# Reading a nanobody interface on a small helix-and-strand protein

## The target surface and the starting nanobody

A tyrosine stands in a loop of this target, just after a strand, where a binder can lay greasy side chains against its ring. Around it lie a short hydrophobic strand, a proline and several charged helix residues. The target is a DUF2258 domain-containing protein from an unclassified Candidatus Hadarchaeia, and the binder is a nanobody, a single antibody domain that makes contact mainly through three loops, CDR1 to CDR3.

Structures and outcomes here are computed, not measured: each substitution's effect is inferred from how a structure prediction model rates the interface.

Target sequence: MDITEFIGRSVNAPKFLGTLERQGWFVSYTILLAEKHVEDPEGKRIVVAVVLLGDYLWNIQTIRFEEVVYGAERTRRKKLENPPPEIAEKILEEIKHAFERAKELPDHIKKRLEEFKAQTATEAGSF

Starting nanobody sequence: QVQLQESGGGLVQAGGSLRLSCAASGRTSSIREMGWFRKAPGKEREFVAAINLRGSLTYYADSVKGRFAFSRDNAKNTVYLQMNSLKPEDTAVYYCVAVVLGDDYDDYFLGKRYWGQGTQVTVSS

Co-folded model of the target and the binder:
Amino acid sequence: MDITEFIGRSVNAPKFLGTLERQGWFVSYTILLAEKHVEDPEGKRIVVAVVLLGDYLWNIQTIRFEEVVYGAERTRRKKLENPPPEIAEKILEEIKHAFERAKELPDHIKKRLEEFKAQTATEAGSF
Amino acid sequence: QVQLQESGGGLVQAGGSLRLSCAASGRTSSIREMGWFRKAPGKEREFVAAINLRGSLTYYADSVKGRFAFSRDNAKNTVYLQMNSLKPEDTAVYYCVAVVLGDDYDDYFLGKRYWGQGTQVTVSS
């Protein structure tokens, strides 16, 4: 399963995020962001999956993995290019499920998509 | 319909602090998230901070992490933004936002945003 299948595709953002929230993701409806924290099977580290949507087209802009890094003063997160396969597969199945439930777009997003294609708008996701 | 009233803005010297308040009134039971945006002259409106009212994470813009703290008064439908170590680049009109979801995530009114009128924060050098 490949995350590039989802990048750029628009969804009904409240329904997409709400579906993920019910599956235990932390979401923000203000910045259209979802995060899921998954403990590595051996309990040695925490993997964070992050999904970000654009505000104008409600398009999936980012799907990435990070790992929690414990420092002397504070906890930080760094990009994880090769997440454990079992975690990545589970995360992508949850994203696919949310996508399938939210793939029917509301009319105002369909209209923006048509306008964007005609105009080549450069300000996608503007608030 | 929801109404938002910001307060607490003003003029402060660099390095100083201010605390913004945002009180929500009206049909507040449907508010899922509250947050702050800011608009400076010549810039697009930018996200500052938000909290999901179901006890999810508080989110901050990178430019304010460690300096600003978002909190909520559970009983009053009021949120606060404590702004410390203020810099001239924090100068902006600060807007409170409330995101209202319907009773069902499948509801056609999901994701409506309500905005306050804004409060000016000016940070002098």

Residues are numbered sequentially along each chain, not by an antibody scheme. The tyrosine is target Y29. In the starting model, binder E33 in CDR1 hydrogen-bonds to target S28 and T30, and R32 beside it pairs with target E21. In CDR2, N52 hydrogen-bonds to E21 and to the backbone of V27, while L57 and Y59 lie along the strand. CDR3 covers Y29 and reaches toward target K15 and P14. The starting nanobody is the first template; a substitution enters the template only when its trial is predicted to improve binding.

## The centre, and the K15 side

Q: I'd be much obliged if you could tell me whether A to H at position 50 (CDR2), together with V to H at position 99 (CDR3), improves the predicted affinity of this binder for the target.

A: No, predicted affinity drops, and the template stays as it was. In the template, A50 sits against target T30, and V99 covers Y29 and T30. With both histidines in place the model doesn't settle on a way for the binder to sit, so no new contacts can be read. A likely reason is that histidine is bulkier and more polar than the small, greasy residues it replaces. The trial cannot say which position matters more.

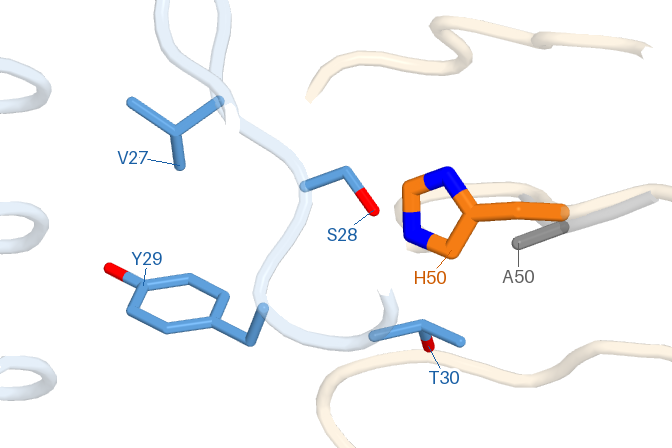
A to H at position 50, with the variant laid onto the earlier design's pose, near target V27, S28, Y29 and T30; the old side chain is gray, the new one orange and the target's residues blue. The close-ups each come from a single predicted structure, whose polar contacts are dashed; a bond that most other predictions lack is treated as absent in the text.

Q: Does changing Y to I at position 105 and D to Y at position 106, both in CDR3, strengthen the predicted binding of the binder to the target?

A: No, binding is predicted to get weaker, so the template is unchanged. Y105 rests on target G18 and R22 and hydrogen-bonds to E21; D106 forms a salt bridge with K15. The variant has no dependable modelled pose to compare. Losing the negative charge that faces K15 probably hurts, though the Y105 substitution came along with it and may share the blame.

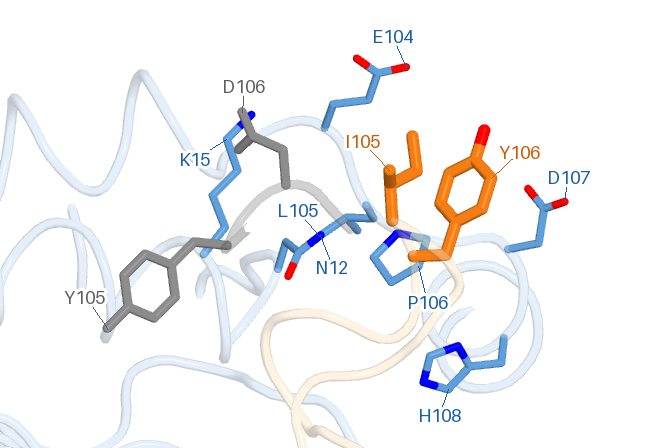
Y to I at position 105 and D to Y at position 106, with the variant laid onto the earlier design's pose, near target N12, K15, E104, L105, P106, D107 and H108.

## CDR2 along the strand

Q: Evaluate the effect of S to G at position 56 and Y to F at position 59, both in CDR2, on the predicted affinity of the binder for the target.

A: Predicted affinity increases, and both substitutions join the template. Position 56 has no steady contact before or after. Y59 lies on target V27, S28, I31 and L33; F59 keeps all of these but I31. Elsewhere, Y105 loses its contact with G18 and its hydrogen bond to E21. Fewer contacts do not explain a gain. One possibility is that the hydroxyl of Y59, which makes no hydrogen bond to the target in the template, is no loss on this greasy strand.

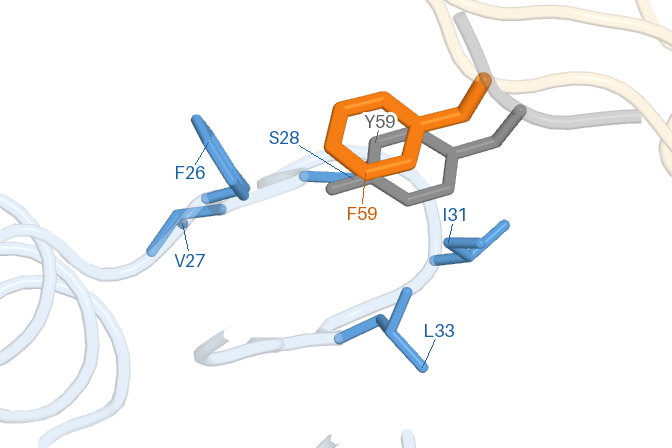
Y to F at position 59, near target F26, V27, S28, I31 and L33.

Q: L to A at position 57 in CDR2: keep or toss, binding-wise?

A: Keep; binding is predicted to improve by a large margin, and A57 enters the template. L57 packs against target F26, and the much smaller A57 still touches it. F59 now reaches F26 as well. The smaller side chain may leave room for that neighbouring ring. In CDR3, Y108 gains target P106 and L110 gains Y29, while V99 lets go of Y29. This substitution was made alone, so the predicted gain belongs to it.

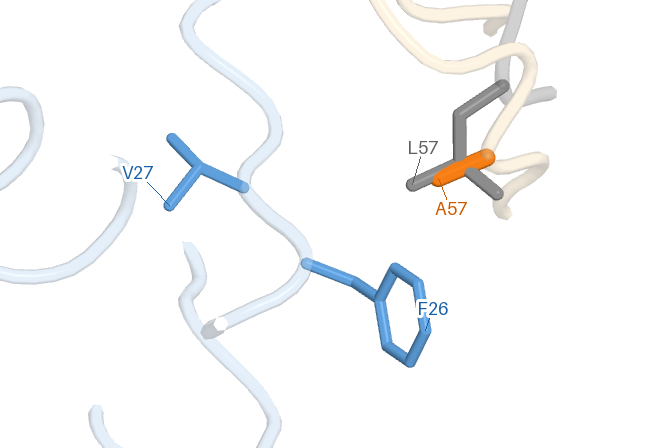
L to A at position 57, near target F26 and V27.

## The tip of CDR3, and the strand again

Q: Where does the variant with Y to N at position 108 and F to Y at position 109, both in CDR3, land relative to the template in predicted binding?

A: On par, by the model's reckoning, and the template stays. Y108 packs against target P106; N108 instead makes a hydrogen bond from its own backbone to target H108. F109 has no steady contact, and Y109 only grazes target P14, W58 and H108. One modest set of contacts seems to have been exchanged for another, which would fit the level result.

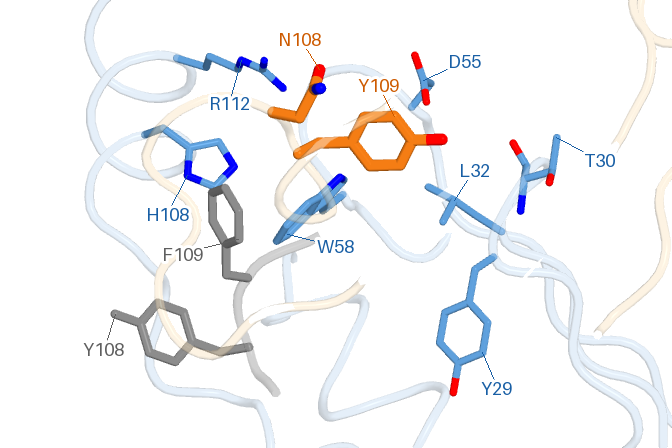
Y to N at position 108 and F to Y at position 109, with the old binder laid onto the new pose, near target Y29, T30, L32, D55, W58, H108 and R112.

Q: I'd be much obliged if you could tell me whether G to S at position 55 and F to W at position 59, both in CDR2, improve the predicted affinity of this binder.

A: Yes, predicted affinity improves, and the template takes both. Position 55 touches nothing steadily in either version. F59 covers target F26, V27, S28 and L33; W59 keeps the first three and exchanges L33 for I31. In CDR3, V99 regains Y29, while Y108 loses P106 and L110 loses Y29. Tryptophan's larger aromatic surface plausibly suits this hydrophobic strand, although S55 was not tried separately.

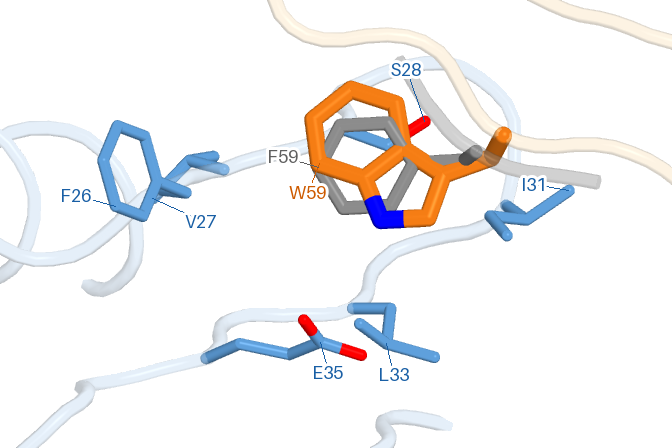
F to W at position 59, near target F26, V27, S28, I31, L33 and E35.

Q: Do A to L at position 57 and W to Y at position 59, both in CDR2, strengthen the predicted binding of the binder to the target?

A: No, binding is predicted to get weaker, and the template keeps A57 and W59. A57 only grazes target F26, whereas L57 packs against it properly. Y59 gives up F26 but gains L33 and a side-chain hydrogen bond to the backbone of V27. Those gains do not carry the day, perhaps because tyrosine offers less aromatic surface than tryptophan. The return to leucine may also contribute; the pair cannot be divided.

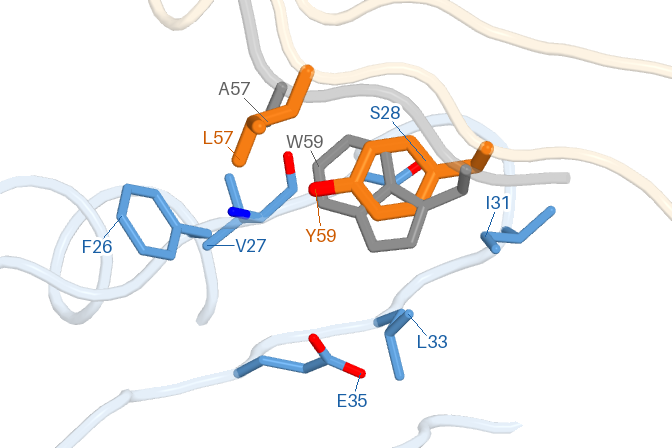
W to Y at position 59 and A to L at position 57, near target F26, V27, S28, I31, L33 and E35.

Q: Evaluate the effect of W to Y at position 59 (CDR2) and V to T at position 99 (CDR3) on the predicted affinity of the binder.

A: Predicted affinity decreases, so the template is untouched. Y59 again trades F26 for L33 and a hydrogen bond to the backbone of target V27. T99 still rests on Y29, as V99 does. The smaller ring at position 59 is a reasonable suspect, since it also featured in the previous decline, but threonine's added polarity against Y29 cannot be ruled out.

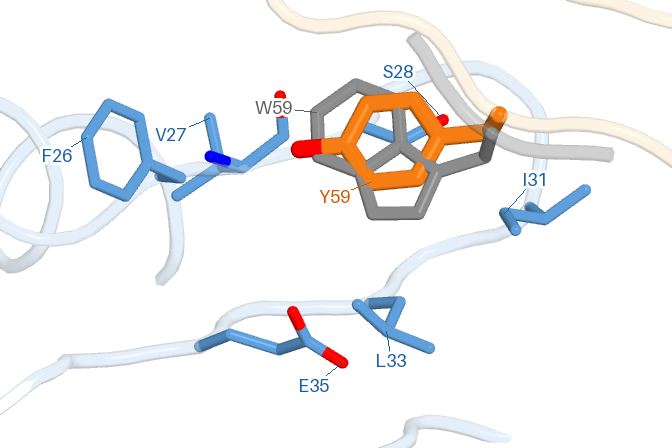
W to Y at position 59, near target F26, V27, S28, I31, L33 and E35.

## The P14 side of CDR3, and the polar anchors

Q: L to I at position 110 in CDR3: keep or toss, binding-wise?

A: Either; binding is predicted to be unaffected, and the template keeps L110. L110 packs against target P14, while I110 turns up against H108. Nearby, binder F109 takes over the contact with P14. The two side chains are similar in size and greasiness, which probably accounts for the small effect.

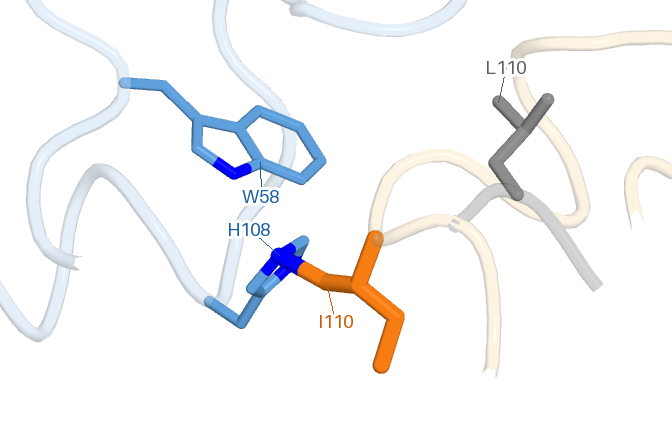
L to I at position 110, with the old binder laid onto the new pose, near target W58 and H108.

Q: Where does the variant with E to H at position 33 (CDR1) and N to I at position 52 (CDR2) land relative to the template in predicted binding?

A: Far below it, and the template stands. The side chain of E33 hydrogen-bonds to target S28 and T30 and to the backbone of Y29 and T30. N52 does the same with E21 and the backbone of V27. The variant gives no trustworthy modelled pose. Isoleucine's side chain cannot hydrogen-bond at all, so at least part of this polar network is probably lost; how the damage divides between the two positions is unknown.

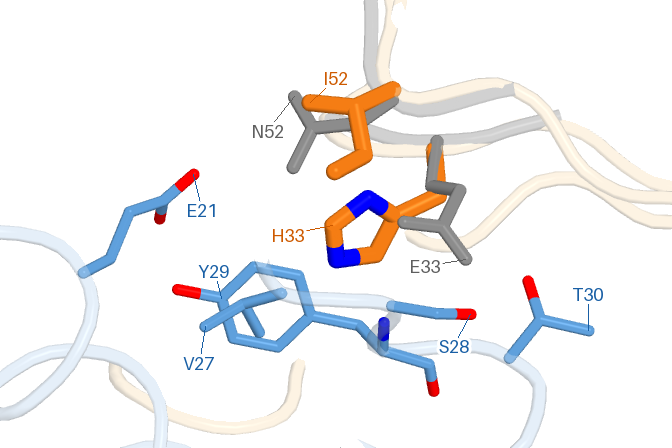
E to H at position 33 and N to I at position 52, with the variant laid onto the earlier design's pose, near target E21, V27, S28, Y29 and T30.

## The core over Y29 and T30

Q: I'd be much obliged if you could tell me whether V to A at position 97 and L to I at position 101, both in CDR3, improve the predicted affinity of this binder for the target.

A: No, predicted affinity is steady, and the template is kept. V97 merely grazes target T30, and A97 makes no steady contact. L101 packs against Y29, and so does I101. Isoleucine is about as large and greasy as leucine, which likely explains why so little changes.

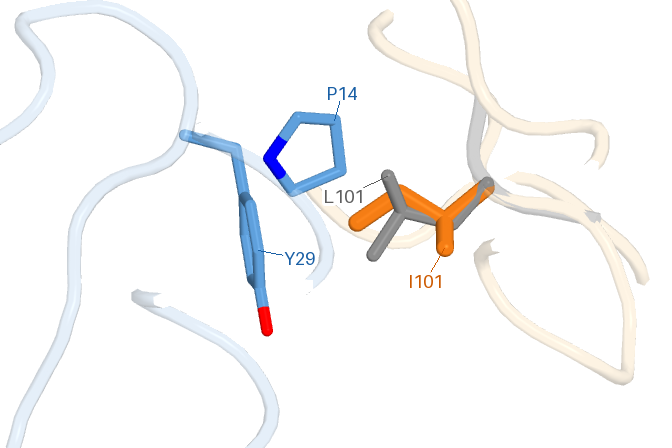
L to I at position 101, near target P14 and Y29.

Q: Do A to M at position 50 (CDR2) and L to V at position 101 (CDR3) strengthen the predicted binding of the binder to the target?

A: No, binding is predicted to get weaker, and the template holds. A50 sits against target T30, whereas M50 lies on S28. The framework residue F47 also loses T30. V101 keeps its place on Y29. Methionine may simply be too large for the spot alanine fills, although the shorter V101 could contribute.

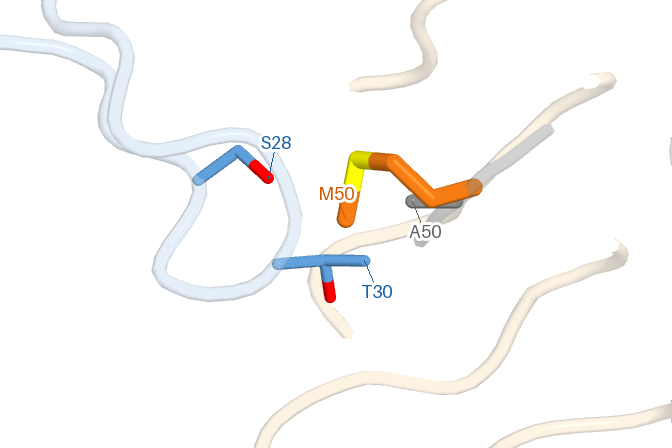
A to M at position 50, near target S28 and T30.

Q: Evaluate the effect of E to G at position 33 (CDR1) and W to N at position 59 (CDR2) on the predicted affinity of the binder for the target.

A: Predicted affinity decreases greatly, and neither substitution is carried forward. G33 has no side chain to replace E33's hydrogen bonds and only skims target T30. N59 holds on to I31 alone, losing F26, V27 and S28. Binder R32 also loses its salt bridge with E21, while L101 picks up P14. The loss of both a polar anchor and an aromatic surface fits the size of the fall, but not how to share it out.

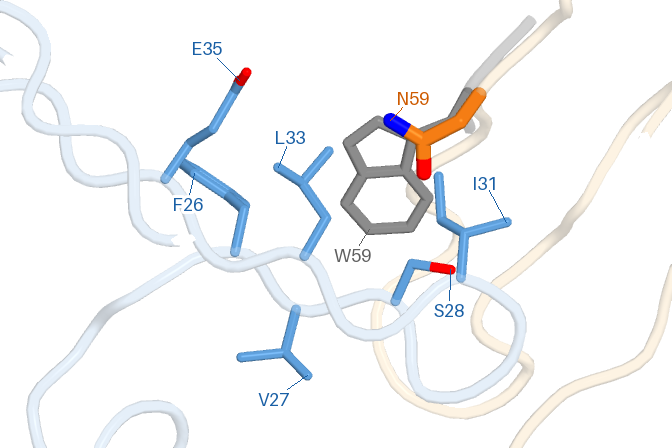
W to N at position 59, near target F26, V27, S28, I31, L33 and E35.

Q: E to R at position 33 in CDR1: keep or toss, binding-wise?

A: Toss; binding is predicted to worsen by a large margin, and the template keeps E33. Here the position is tested alone. E33 hydrogen-bonds to S28, T30 and the backbone of Y29 and T30, and the model finds no reliable placement once arginine is there. Arginine is longer and carries the opposite charge, so it probably cannot stand in for glutamate.

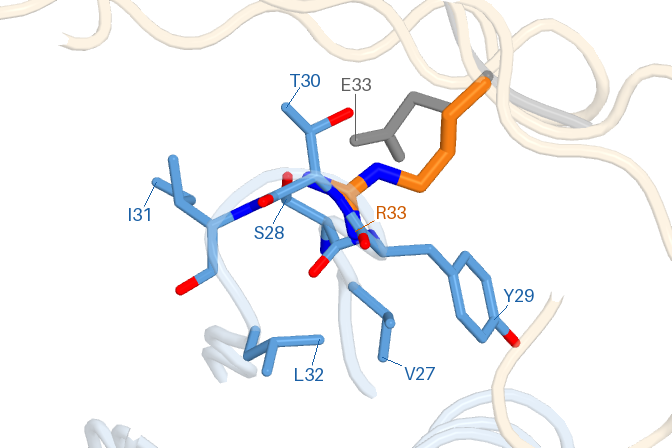
E to R at position 33, with the variant laid onto the earlier design's pose, near target V27, S28, Y29, T30, I31 and L32.

Q: Where does the variant with M to V at position 34 in CDR1 land relative to the template in predicted binding?

A: On par, as far as the model can tell, so the template stays. Neither M34 nor V34 has a steady contact with the target. One hydrophobic residue replaces another away from the interface, which probably explains the quiet result.

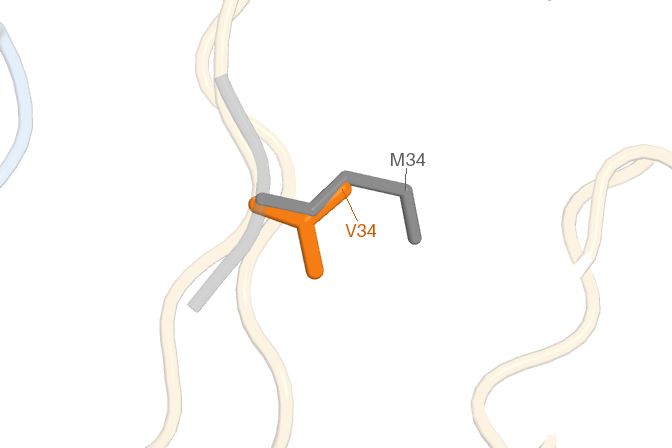
M to V at position 34, with no target residue close enough to be drawn.

Q: I'd be much obliged if you could tell me whether A to P at position 50 (CDR2) and G to Q at position 111 (CDR3) improve the predicted affinity of this binder.

A: No, predicted affinity drops sharply, and the template remains. P50 touches target T30 and I31, where A50 touches T30 alone. Q111 packs against P14, which G111 only brushes, and its side chain hydrogen-bonds to the backbone of Y29. F47 loses T30. On balance these contacts do not explain so large a fall. Proline's rigid backbone may disturb CDR2, but that is a guess, and Q111 is not cleared.

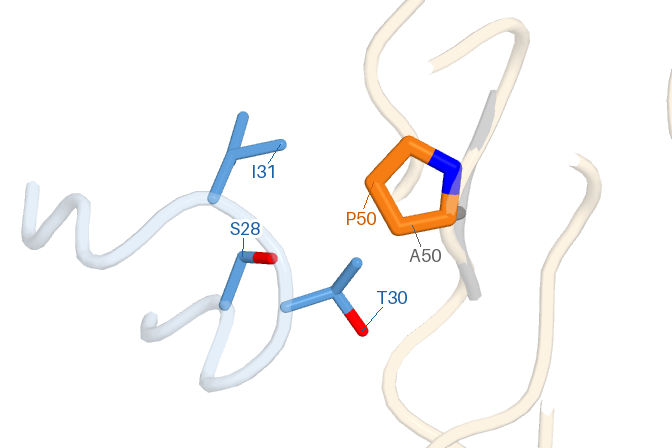
A to P at position 50, near target S28, T30 and I31.

## The P14 and W58 pocket, and the charged edge

Q: Do L to F at position 110 and K to P at position 112, both in CDR3, strengthen the predicted binding of the binder to the target?

A: Yes, binding is predicted to strengthen, and both substitutions enter the template. L110 packs against target P14 only; F110 reaches P14, Y29, L32 and W58. Position 112 has no steady contact either way. The backbone of D106 now hydrogen-bonds to R22, and D107 packs on K15 and pairs with R101, while R113 loses its salt bridge with target D55. The broad aromatic ring among hydrophobic neighbours is the likeliest help, though P112 may play a part.

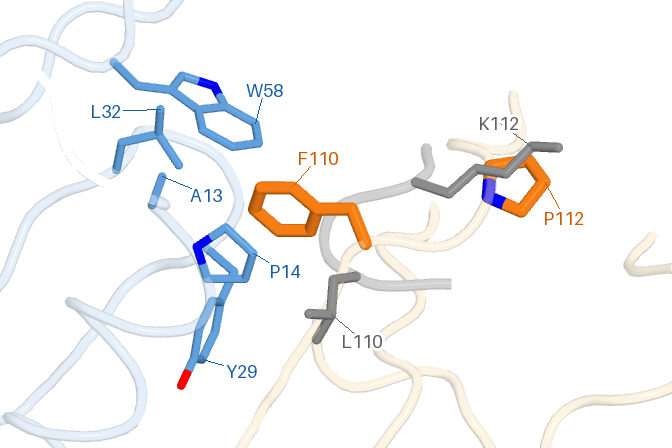
L to F at position 110 and K to P at position 112, near target A13, P14, Y29, L32 and W58.

Q: Evaluate the effect of A to Q at position 57 (CDR2) and D to N at position 107 (CDR3) on the predicted affinity of the binder for the target.

A: Predicted affinity decreases, and the template is left alone. Q57 still rests on target F26, as A57 does. D107 forms salt bridges with K15 and R101; N107 merely skims N12, P14 and K15. Asparagine has no charge to offer those two positive residues, a plausible cause, with the larger Q57 as a possible accomplice.

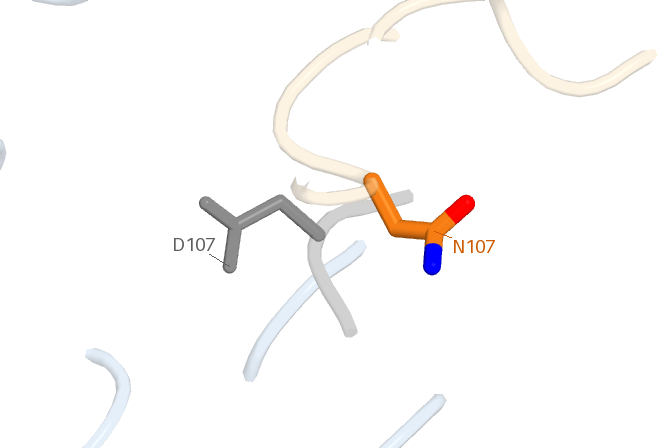
D to N at position 107, with the old binder laid onto the new pose and no target residue close enough to be drawn.

## The complete design

The best design overall is the template as it now stands. It differs from the start by S55, G56, A57 and W59 in CDR2 and by F110 and P112 in CDR3, and it is predicted to bind far better than the starting nanobody.

Final nanobody sequence: QVQLQESGGGLVQAGGSLRLSCAASGRTSSIREMGWFRKAPGKEREFVAAINLRSGATWYADSVKGRFAFSRDNAKNTVYLQMNSLKPEDTAVYYCVAVVLGDDYDDYFFGPRYWGQGTQVTVSS

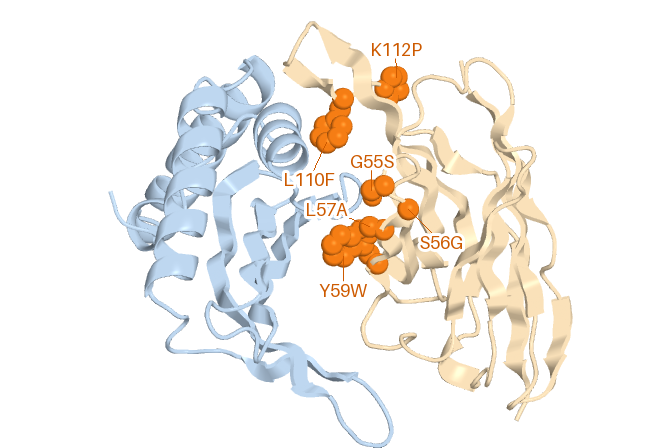
The whole final complex, with the target pale blue, the binder pale orange and the side chains that differ from the start shown as orange spheres.

## What this target wants from a binder

The predictions favor a polar anchor in CDR1 beside a broad greasy surface. The clearest requirement is glutamate at position 33: histidine, glycine and arginine all fare far worse there, and arginine does so alone. N52 probably helps with its hydrogen bonds, but it was tested only alongside a change at E33.

Along the target strand, the predictions favor a large aromatic residue at position 59, with tryptophan ahead of phenylalanine and tyrosine, though every comparison there included a second substitution. Beside it, position 57 wants to be small. Alanine's advantage over leucine was shown alone, while the declines with leucine and glutamine came in pairs.

Over Y29 and T30, keep A50 small: histidine, methionine and proline all accompany declines. V99 seems best left greasy, and L101 tolerates isoleucine. At position 110, phenylalanine looks best, filling the space between P14, Y29, L32 and W58, while leucine and isoleucine are interchangeable.

Toward K15 and R101, the predictions favor negative charge in CDR3, with D107 carrying it in the final model. Avoid neutralizing it, with the caution that its test was shared with position 57. Positions 34, 108 and 109 appear forgiving. Positions 55, 56 and 112 touch nothing steadily, so their share in the gains remains open.